# Editing a nanobody against the strand face of a cupin domain

The target was a cupin type-1 domain-containing protein, and the site was a hard one to read chemically. Much of it was a greasy sheet surface built from V17, I28, V30, L103 and I105, which ran into an aromatic patch around W52 and Y54. Polar features broke up this surface: the acid of E32, the hydroxyl of Y54 and the backbone of the strands themselves. A binder had to cover the nonpolar area closely without leaving polar groups unpaired.

The binder was a nanobody, numbered here sequentially along the chain rather than by an antibody scheme. Every structure and every outcome below came from computation, and nothing was measured at the bench.

Target: MSNMSTTPLAGGSVKIVDSRTFPAATAIAVAEVTVEPGGMRELHWHPTEDEWTYFLSGTARVTEFASSSTAQTFDFQAGDVGFVPATYGHYVENTGNDTLKFLEIFNTGASKRDLSVRTLDDLLYTDIFQDVSLAQWLALIPPQLVQAHLQISNETIAGFNKTKQVVVGPN

Starting nanobody: QVQLQESGGGLVQAGGSLRLSCVASGRSSVLVNVVWFRQAPGKERKFVAAIFGEQTFYAESVKGRFTISRDNAKNTVHLQMNSLKPEDTAVYYCHSLDPSRASYYWGKGTQVTVSS

Predicted structure:
């Protein structure tokens, strides 16, 4: 049986098993992610680990962003397996009318260092969510830079959430 | 060539038990990460249970009734299904993921029928 608690999130939930919460997980770290219809696993990347995404129920869309300026978009259903190389930006969108459930799988049981250079990561997430969140990064950048780069209003920037969301629900 | 084969399905009355097995021909490491899915006629394939290394995961509908386990000596993954309900009637598939070789494999399925 799973020995780990599920962390509720806006638009879904996550349950994480790694070496800190289950010592027998020394080779594989796994997060079970739930996304409500209209929501998504936020835009992010993992600095040091390849990610396998194993779809359990529902339907999903993933776009992977490579350093070569090429993005590829894929659709998934239950039983499908996705792969995201380390450093590639991506999200997982629920494209269906039912709850999307999938596993994020990393070929390591140990914690990974967060390359955001912050030591104040959200304590609700495991080391496999020491990922870099695009939205959190933008919320922590001086607003004038964000406005200049993205050409969006100061009002929009003021609404950015400085807390890592992991899963973003529908509005 | 890796081949997965399920066994242990059959007809059982509600409240009964069945034990499914998934075996692999070829590499024994193929069964380190295994997921059971089920598919009822006319329905989408649904997740049942998974074992990833030593970690186990269950669909909410089967928690407390089903147990997934791996027997490394026999290179076999089992799904123990207790307190079976008619809603558990489906073809059960095992699916193996090997992240280190970027490969995955499906079994052919085994029928489970639970009569009321």
């Amino acid at each position: 049986m799973s020995n780990m608690s599920t962390t509720p999130l806006a638009g879904g939930s996550v349950k994480i098993v790694d070496s800190r919460t289950f010592p027998a997980a020394t080779a594989i770290a796994v997060a079970e992610v739930t996304v409500e219809p209209g929501g998504m696993r936020e835009l992010h990347w993992h600095p040091t680990e390849d990610e396998w995404t194993y779809f359990l129920s529902g339907t999903a869309r993933v776009t992977e962003f490579a350093s070569s300026s090429t993005a590829q978009t894929f659709d998934f259903q239950a039983g499908d397996v996705g792969f995201v190389p380390a450093t590639y930006g991506h999200y997982v969108e629920n494209t269906g009318n039912d709850t999307l459930k999938f596993l994020e799988i990393f070929n390591t049981g140990a914690s990974k260092r967060d390359l955001s250079v912050r030591t104040l990561d959200d304590l609700l997430y495991t080391d496999i969510f020491q990922d870099v969140s695009l939205a959190q990064w933008l919320a922590l950048i001086p607003p004038q830079l964000v406005q200049a780069h993205l050409q969006i209003s100061n009002e929009t920037i003021a609404g950015f959430n400085k807390t890592k969301q992991v899963v973003v629900g529908p509005n | 060539q890796v081949q997965l084969q399920e066994s242990g399905g059959g007809l059982v009355q509600a409240g009964g038990s069945l034990r499914l097995s998934c075996v692999a021909s070829g590499r024994s490491s193929v069964l380190v990460n295994v997921v059971w899915f089920r598919q009822a006629p006319g329905k989408e394939r649904k997740f049942v249970a998974a074992i990833f290394g030593e970690q186990t995961f269950y669909a909410e509908s089967v928690k407390g009734r089903f147990t997934i386990s791996r027997d490394n000596a026999k290179n076999t993954v089992h799904l123990q299904m207790n307190s079976l309900k008619p809603e558990d009637t489906a073809v059960y598939y095992c699916h193996s993921l090997d992240p280190s070789r970027a490969s995955y494999y499906w079994g052919k399925g085994t029928q489970v029928t639970v009569s009321s």

In the starting model, CDR2 lay over the greasy strands through F52, Q55 and F57. CDR3 covered the aromatic patch with H95, L97, P99 and A102, and V35 of CDR1 also touched Y54. Each mutant below was compared with the reference, meaning the best design up to that point.

## F52->N

This edit replaced a CDR2 phenylalanine with asparagine, and the mutant ranked worse than the reference in the prediction. F52 had rested against V30, L103 and I105 of the target, three purely nonpolar side chains. With N52, the model gave no placement that could be trusted, so its new contacts are unknown. A likely reason is polarity: a small amide offers little to a greasy surface that a large aromatic ring had covered. The starting design remained the reference.

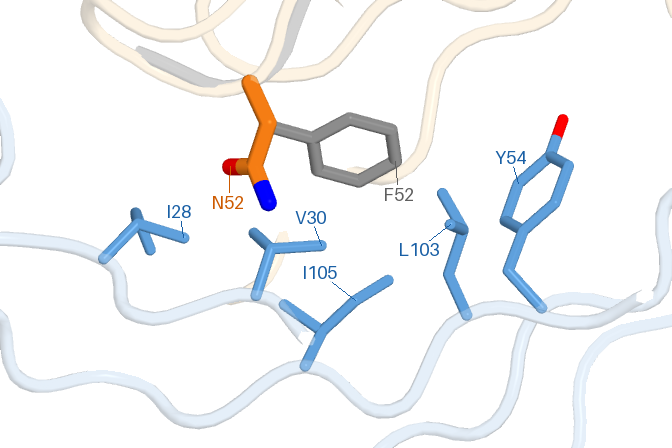
F52->N, with the old side chain in gray, the new one in orange and target residues I28, V30, Y54, L103 and I105 in blue, the mutant laid onto the earlier design's pose. Only one of the repeated predictions is pictured each time, with dashes for its possible hydrogen bonds; the description keeps to bonds found in a majority of the models.

## E54->H

Here a CDR2 glutamate became histidine. The edit was computed to be unfavorable. E54 had sat near the edge of the site, touching only A24 of the target, and H54 could not be placed with confidence. One small contact is too little to explain the result, so the cause stays open. The reference did not change.

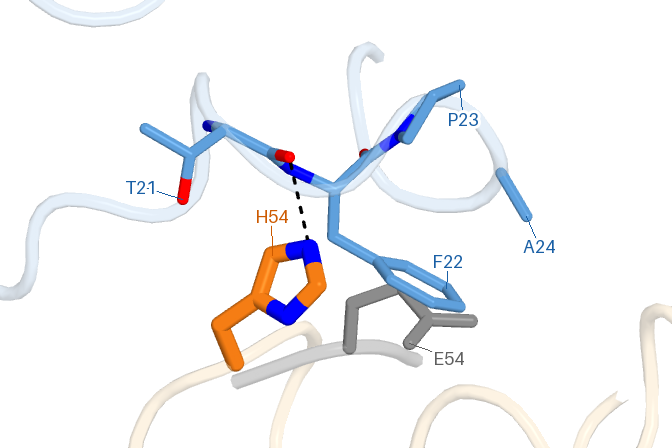
E54->H beside target residues T21, F22, P23 and A24.

## Q55->Y

At the neighboring CDR2 position, glutamine was exchanged for tyrosine, and the modelled interaction got stronger. Q55 had already touched V17 and F22 of the target. Y55 kept both and added A25, while the binder's F57, itself unedited, picked up L103. The plausible gain is aromatic surface: a tyrosine ring can cover nonpolar neighbors better than an amide can, and it still carries a hydroxyl. This mutant became the new reference, so Y55 was carried forward.

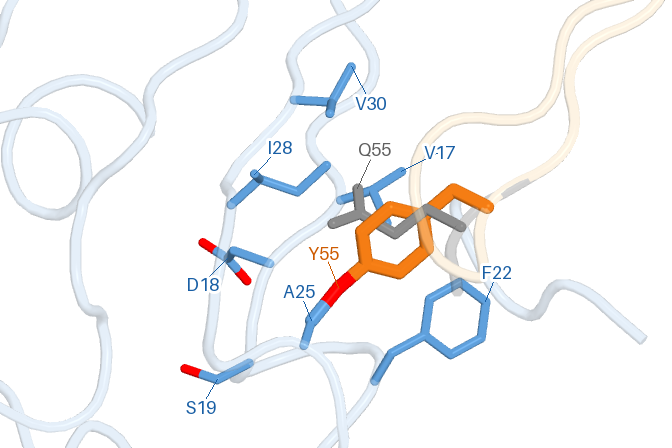
Q55->Y among target residues V17, D18, S19, F22, A25, I28 and V30.

## N33->F

In CDR1, asparagine gave way to phenylalanine. The mutant ranked worse than the reference. N33 had only grazed I28 of the target, and F33 had no dependable position in the model. On paper, a greasy ring near an isoleucine sounds attractive, but the added bulk may not have fitted beside the loops already there. The reference kept N33.

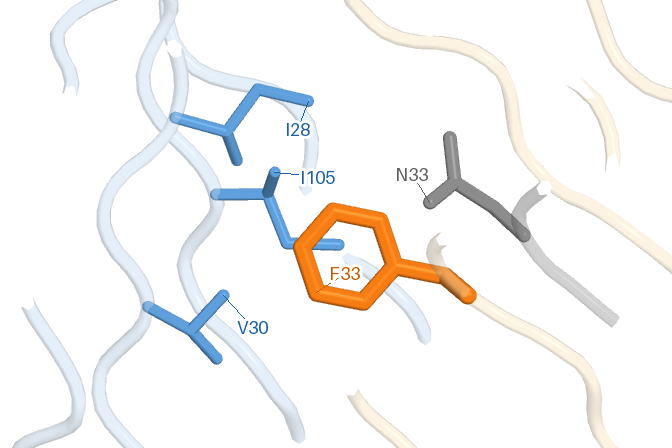
N33->F near target residues I28, V30 and I105.

## Y55->L

This edit returned to position 55 and swapped the new tyrosine for leucine. The modelled interaction got weaker. Y55 had been in contact with V17, F22 and A25 of the target, whereas L55 was not confidently positioned. Leucine is nonpolar too, so greasiness alone was apparently not enough here. The loss of the aromatic ring, the hydroxyl or both could account for the drop. Y55 stayed in the reference.

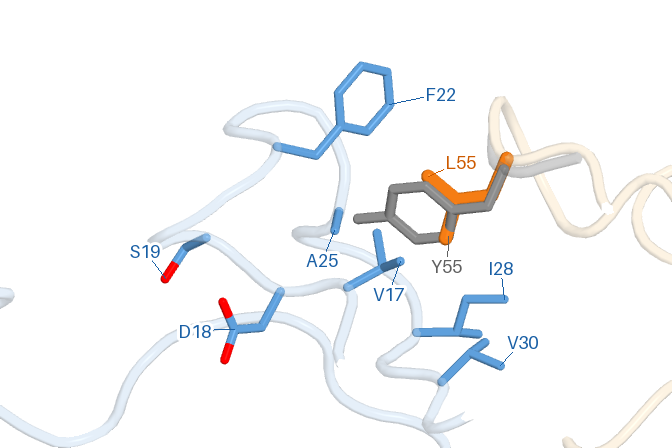
Y55->L among target residues V17, D18, S19, F22, A25, I28 and V30.

## H95->Y

In CDR3, histidine was replaced by tyrosine, and the predicted ranking fell far below that of the reference. H95 had both hydrogen-bonded to the target's Y54 and lain against it. For Y95 the model offered no reliable pose. Tyrosine can also form hydrogen bonds, so a missing polar group is not a sufficient explanation. Its larger size may have disturbed a closely fitted contact, though the model cannot confirm this. H95 was retained.

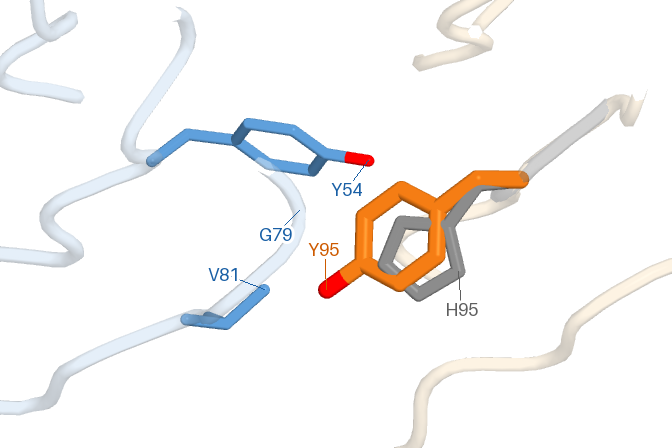
H95->Y near target residues Y54, G79 and V81, the mutant laid onto the earlier design's pose.

## G53->F

A CDR2 glycine was changed to phenylalanine, and this was computed to be unfavorable. G53 had come only marginally close to I28 of the target, as expected of a residue with no side chain. F53 could not be located with confidence. Going from glycine to phenylalanine adds a great deal of bulk and restricts the backbone, and either effect might have upset the loop. G53 remained in the reference.

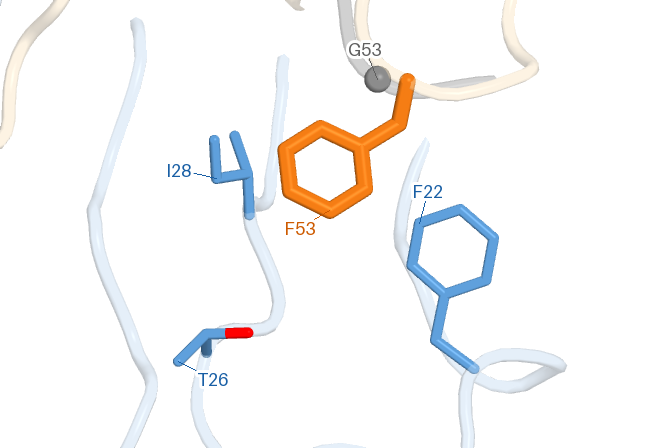
G53->F near target residues F22, T26 and I28.

## L97->H

Leucine 97, in CDR3, became histidine. The modelled interaction was much weaker than in the reference. L97 had covered W52 and Y54 of the target, and H97 had no trustworthy placement. The probable difficulty is that histidine brings a polar ring to a spot where a compact, wholly nonpolar side chain had been sitting. L97 was kept.

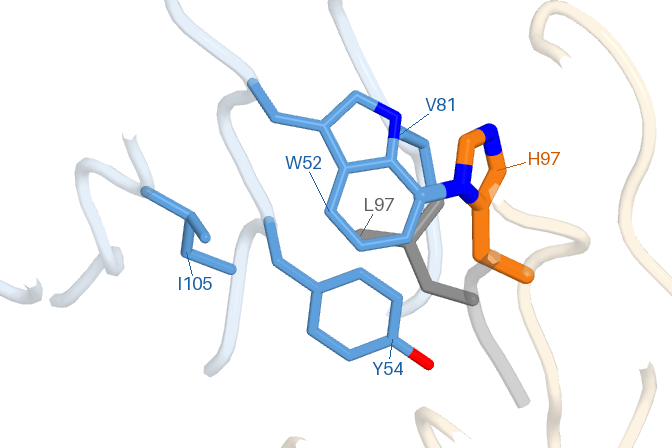
L97->H near target residues W52, Y54, V81 and I105.

## L97->Y

The same leucine was next exchanged for tyrosine, and this mutant too ranked far worse than the reference in the prediction. The contacts at stake were again those with W52 and Y54, and the pose of Y97 was again uncertain. Tyrosine might have been expected to suit an aromatic patch. However, it is bulkier than leucine and carries a hydroxyl, so size or polarity could have worked against it. L97 stayed in place.

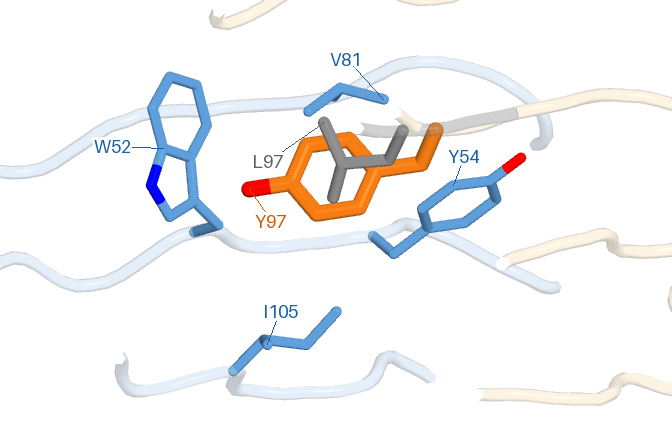
L97->Y near target residues W52, Y54, V81 and I105.

## V35->L

In CDR1, valine was lengthened to leucine. Small as it looks, the edit was computed to be highly unfavorable. V35 had rested against the target's Y54, while L35 was left without a confident position. Both side chains are nonpolar, so the difference is mainly one of size and shape. The inference is that there was little room to spare here. The reference kept V35.

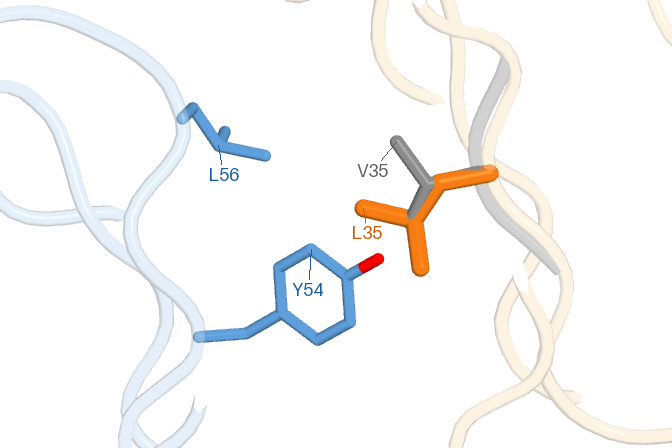
V35->L near target residues Y54 and L56, the mutant laid onto the earlier design's pose.

## Y58->F

Near the end of CDR2, tyrosine lost its hydroxyl by becoming phenylalanine, and the mutant ranked worse. Y58 had made only a fleeting approach to K101 of the target, and F58 made no lasting contact at all. Elsewhere, the binder's E54 gained a contact with F22. Losing a polar group near a lysine may have mattered, but such thin contacts do not really explain the result. Y58 stayed.

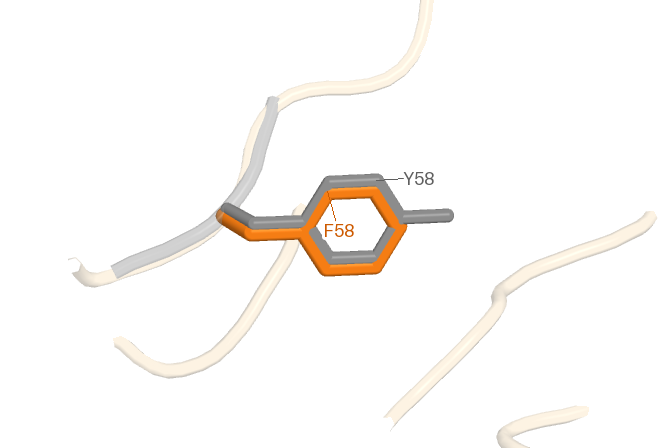
Y58->F, the old binder laid onto the new pose, with no target residue close enough to be drawn.

## P99->M

In CDR3, proline was replaced by methionine, and the modelled interaction became much stronger. P99 had touched only W52 of the target. M99 kept that contact and reached I105 and N107 as well. Other binder residues shifted too: Y55 gained I28, while L97 gained V81 and gave up Y54. A long, flexible, nonpolar side chain can plausibly cover more of this surface than a short, rigid proline. The mutant became the reference, carrying both Y55 and M99.

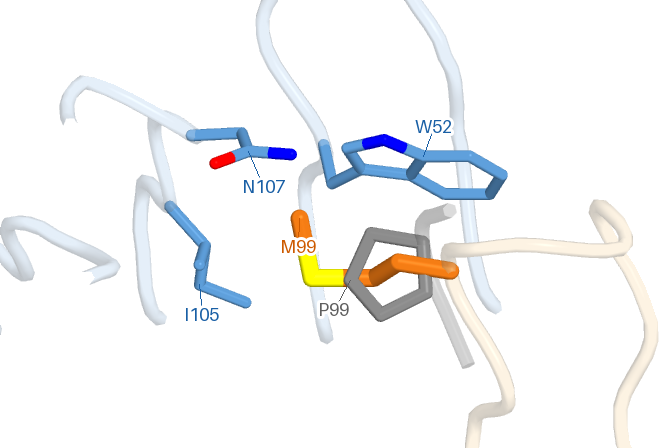
P99->M near target residues W52, I105 and N107.

## E54->D

Position 54 was tried again, this time with glutamate shortened to aspartate. The ranking was about the same as the reference's. E54 had come only loosely near M1 of the target, and D54 was just as loosely near F22. The negative charge was preserved and neither residue made a firm contact, which fits the lack of change. With nothing gained, E54 stayed in the reference.

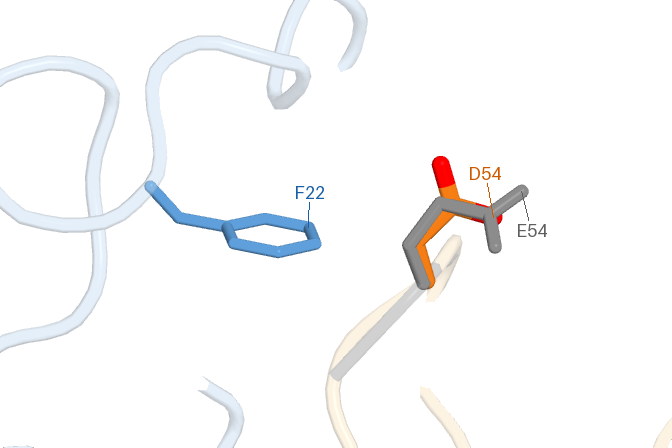
E54->D near target residue F22.

## Y55->V

Tyrosine 55 was cut back to valine, and the predicted ranking was worse. In the current reference, Y55 lay against V17, F22, I28 and V30 of the target, and its side chain hydrogen-bonded to the backbone of I28. V55 kept only V17. Valine is nonpolar but small, and it has no group that could form the hydrogen bond, so the loss of both reach and polarity probably contributed. Y55 was retained.

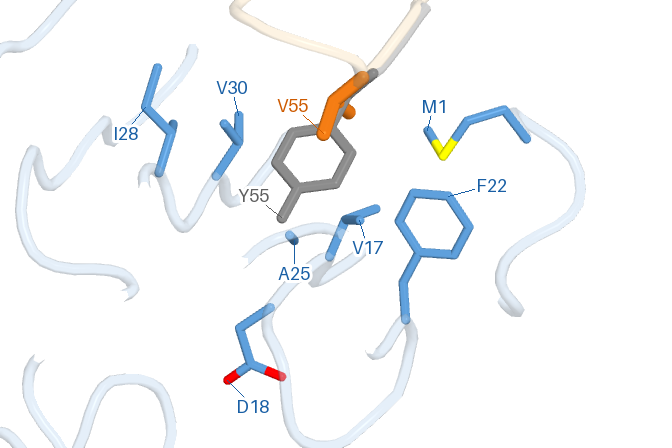
Y55->V among target residues M1, V17, D18, F22, A25, I28 and V30.

## F57->L

Another CDR2 aromatic, F57, became leucine, and the modelled interaction weakened. F57 had spanned V17, V30, E32 and L103 of the target, whereas L57 held on to only E32 and L103. The surroundings rearranged: Y55 gained a hydrogen bond to E32 but lost its contact with I28, and L97 regained Y54. These gains evidently did not compensate in the prediction, perhaps because leucine covers less surface than a phenyl ring. F57 stayed.

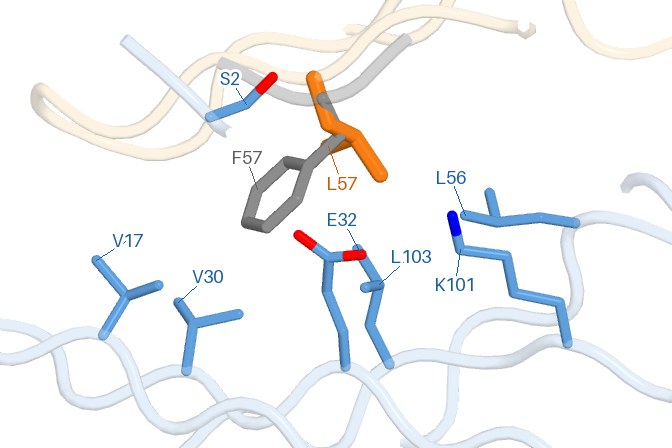
F57->L among target residues S2, V17, V30, E32, L56, K101 and L103.

## Y55->K

Finally at position 55, tyrosine was exchanged for lysine, which was computed to be unfavorable. K55 still touched V17 and V30 and still hydrogen-bonded through its side chain to the backbone of I28, but it lost its packing against F22 and I28. Since the hydrogen bond survived, it could not have been the whole of tyrosine's value. The missing aromatic surface is the likelier reason, along with the cost of placing a charge among greasy residues. The reference was unchanged.

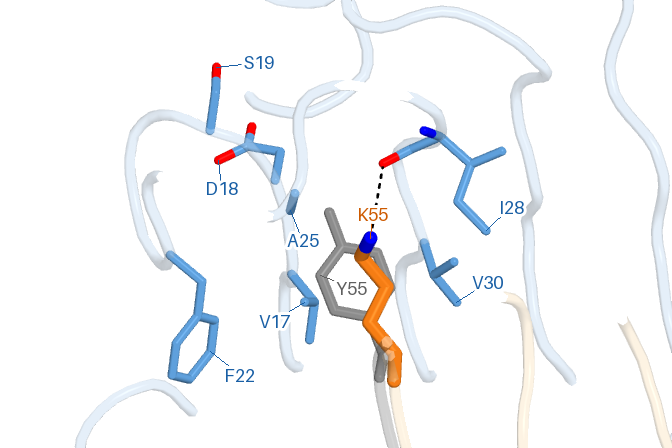
Y55->K among target residues V17, D18, S19, F22, A25, I28 and V30.

## The final design

The best design overall was the mutant carrying Q55->Y and P99->M. It ranked far better than the starting nanobody, although confidence in its predicted interface was only moderate.

Final nanobody: QVQLQESGGGLVQAGGSLRLSCVASGRSSVLVNVVWFRQAPGKERKFVAAIFGEYTFYAESVKGRFTISRDNAKNTVHLQMNSLKPEDTAVYYCHSLDMSRASYYWGKGTQVTVSS

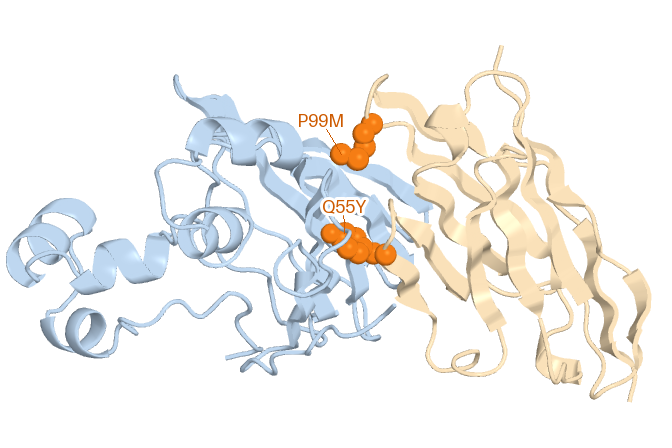
The whole final complex, with the target in pale blue, the binder in pale orange and the side chains that differ from the start as orange spheres.

## What this target wants from a binder

The predictions favored a broad nonpolar cover with a few well-placed polar groups. In CDR2, they favored large aromatics at 52 and 57, facing V30, L103 and their neighbors. At 55 they favored tyrosine over glutamine, leucine, valine and lysine. That pattern suggests a need for both the ring and a polar tip, though phenylalanine, the direct test of the hydroxyl, was never tried.

In CDR3, the predictions favored leucine at 97 against W52 and V81, and histidine at 95, paired with Y54. At 99 they favored a long, flexible, nonpolar side chain that could reach from W52 to I105 and N107, but methionine was the only replacement tested there. In CDR1, valine at 35 appeared closely fitted against Y54.

The predictions spoke against asparagine at 52, against polar or bulkier rings at 97, and against even slight enlargement at 35. They also disfavored phenylalanine at 33 and 53, where the existing residues hardly met the target. Position 54 tolerated either acid but not histidine, and 58 did better with its tyrosine, for reasons the contacts left unclear. Many of the disfavored mutants had no confident pose, so the explanations for them are weaker than the rankings themselves.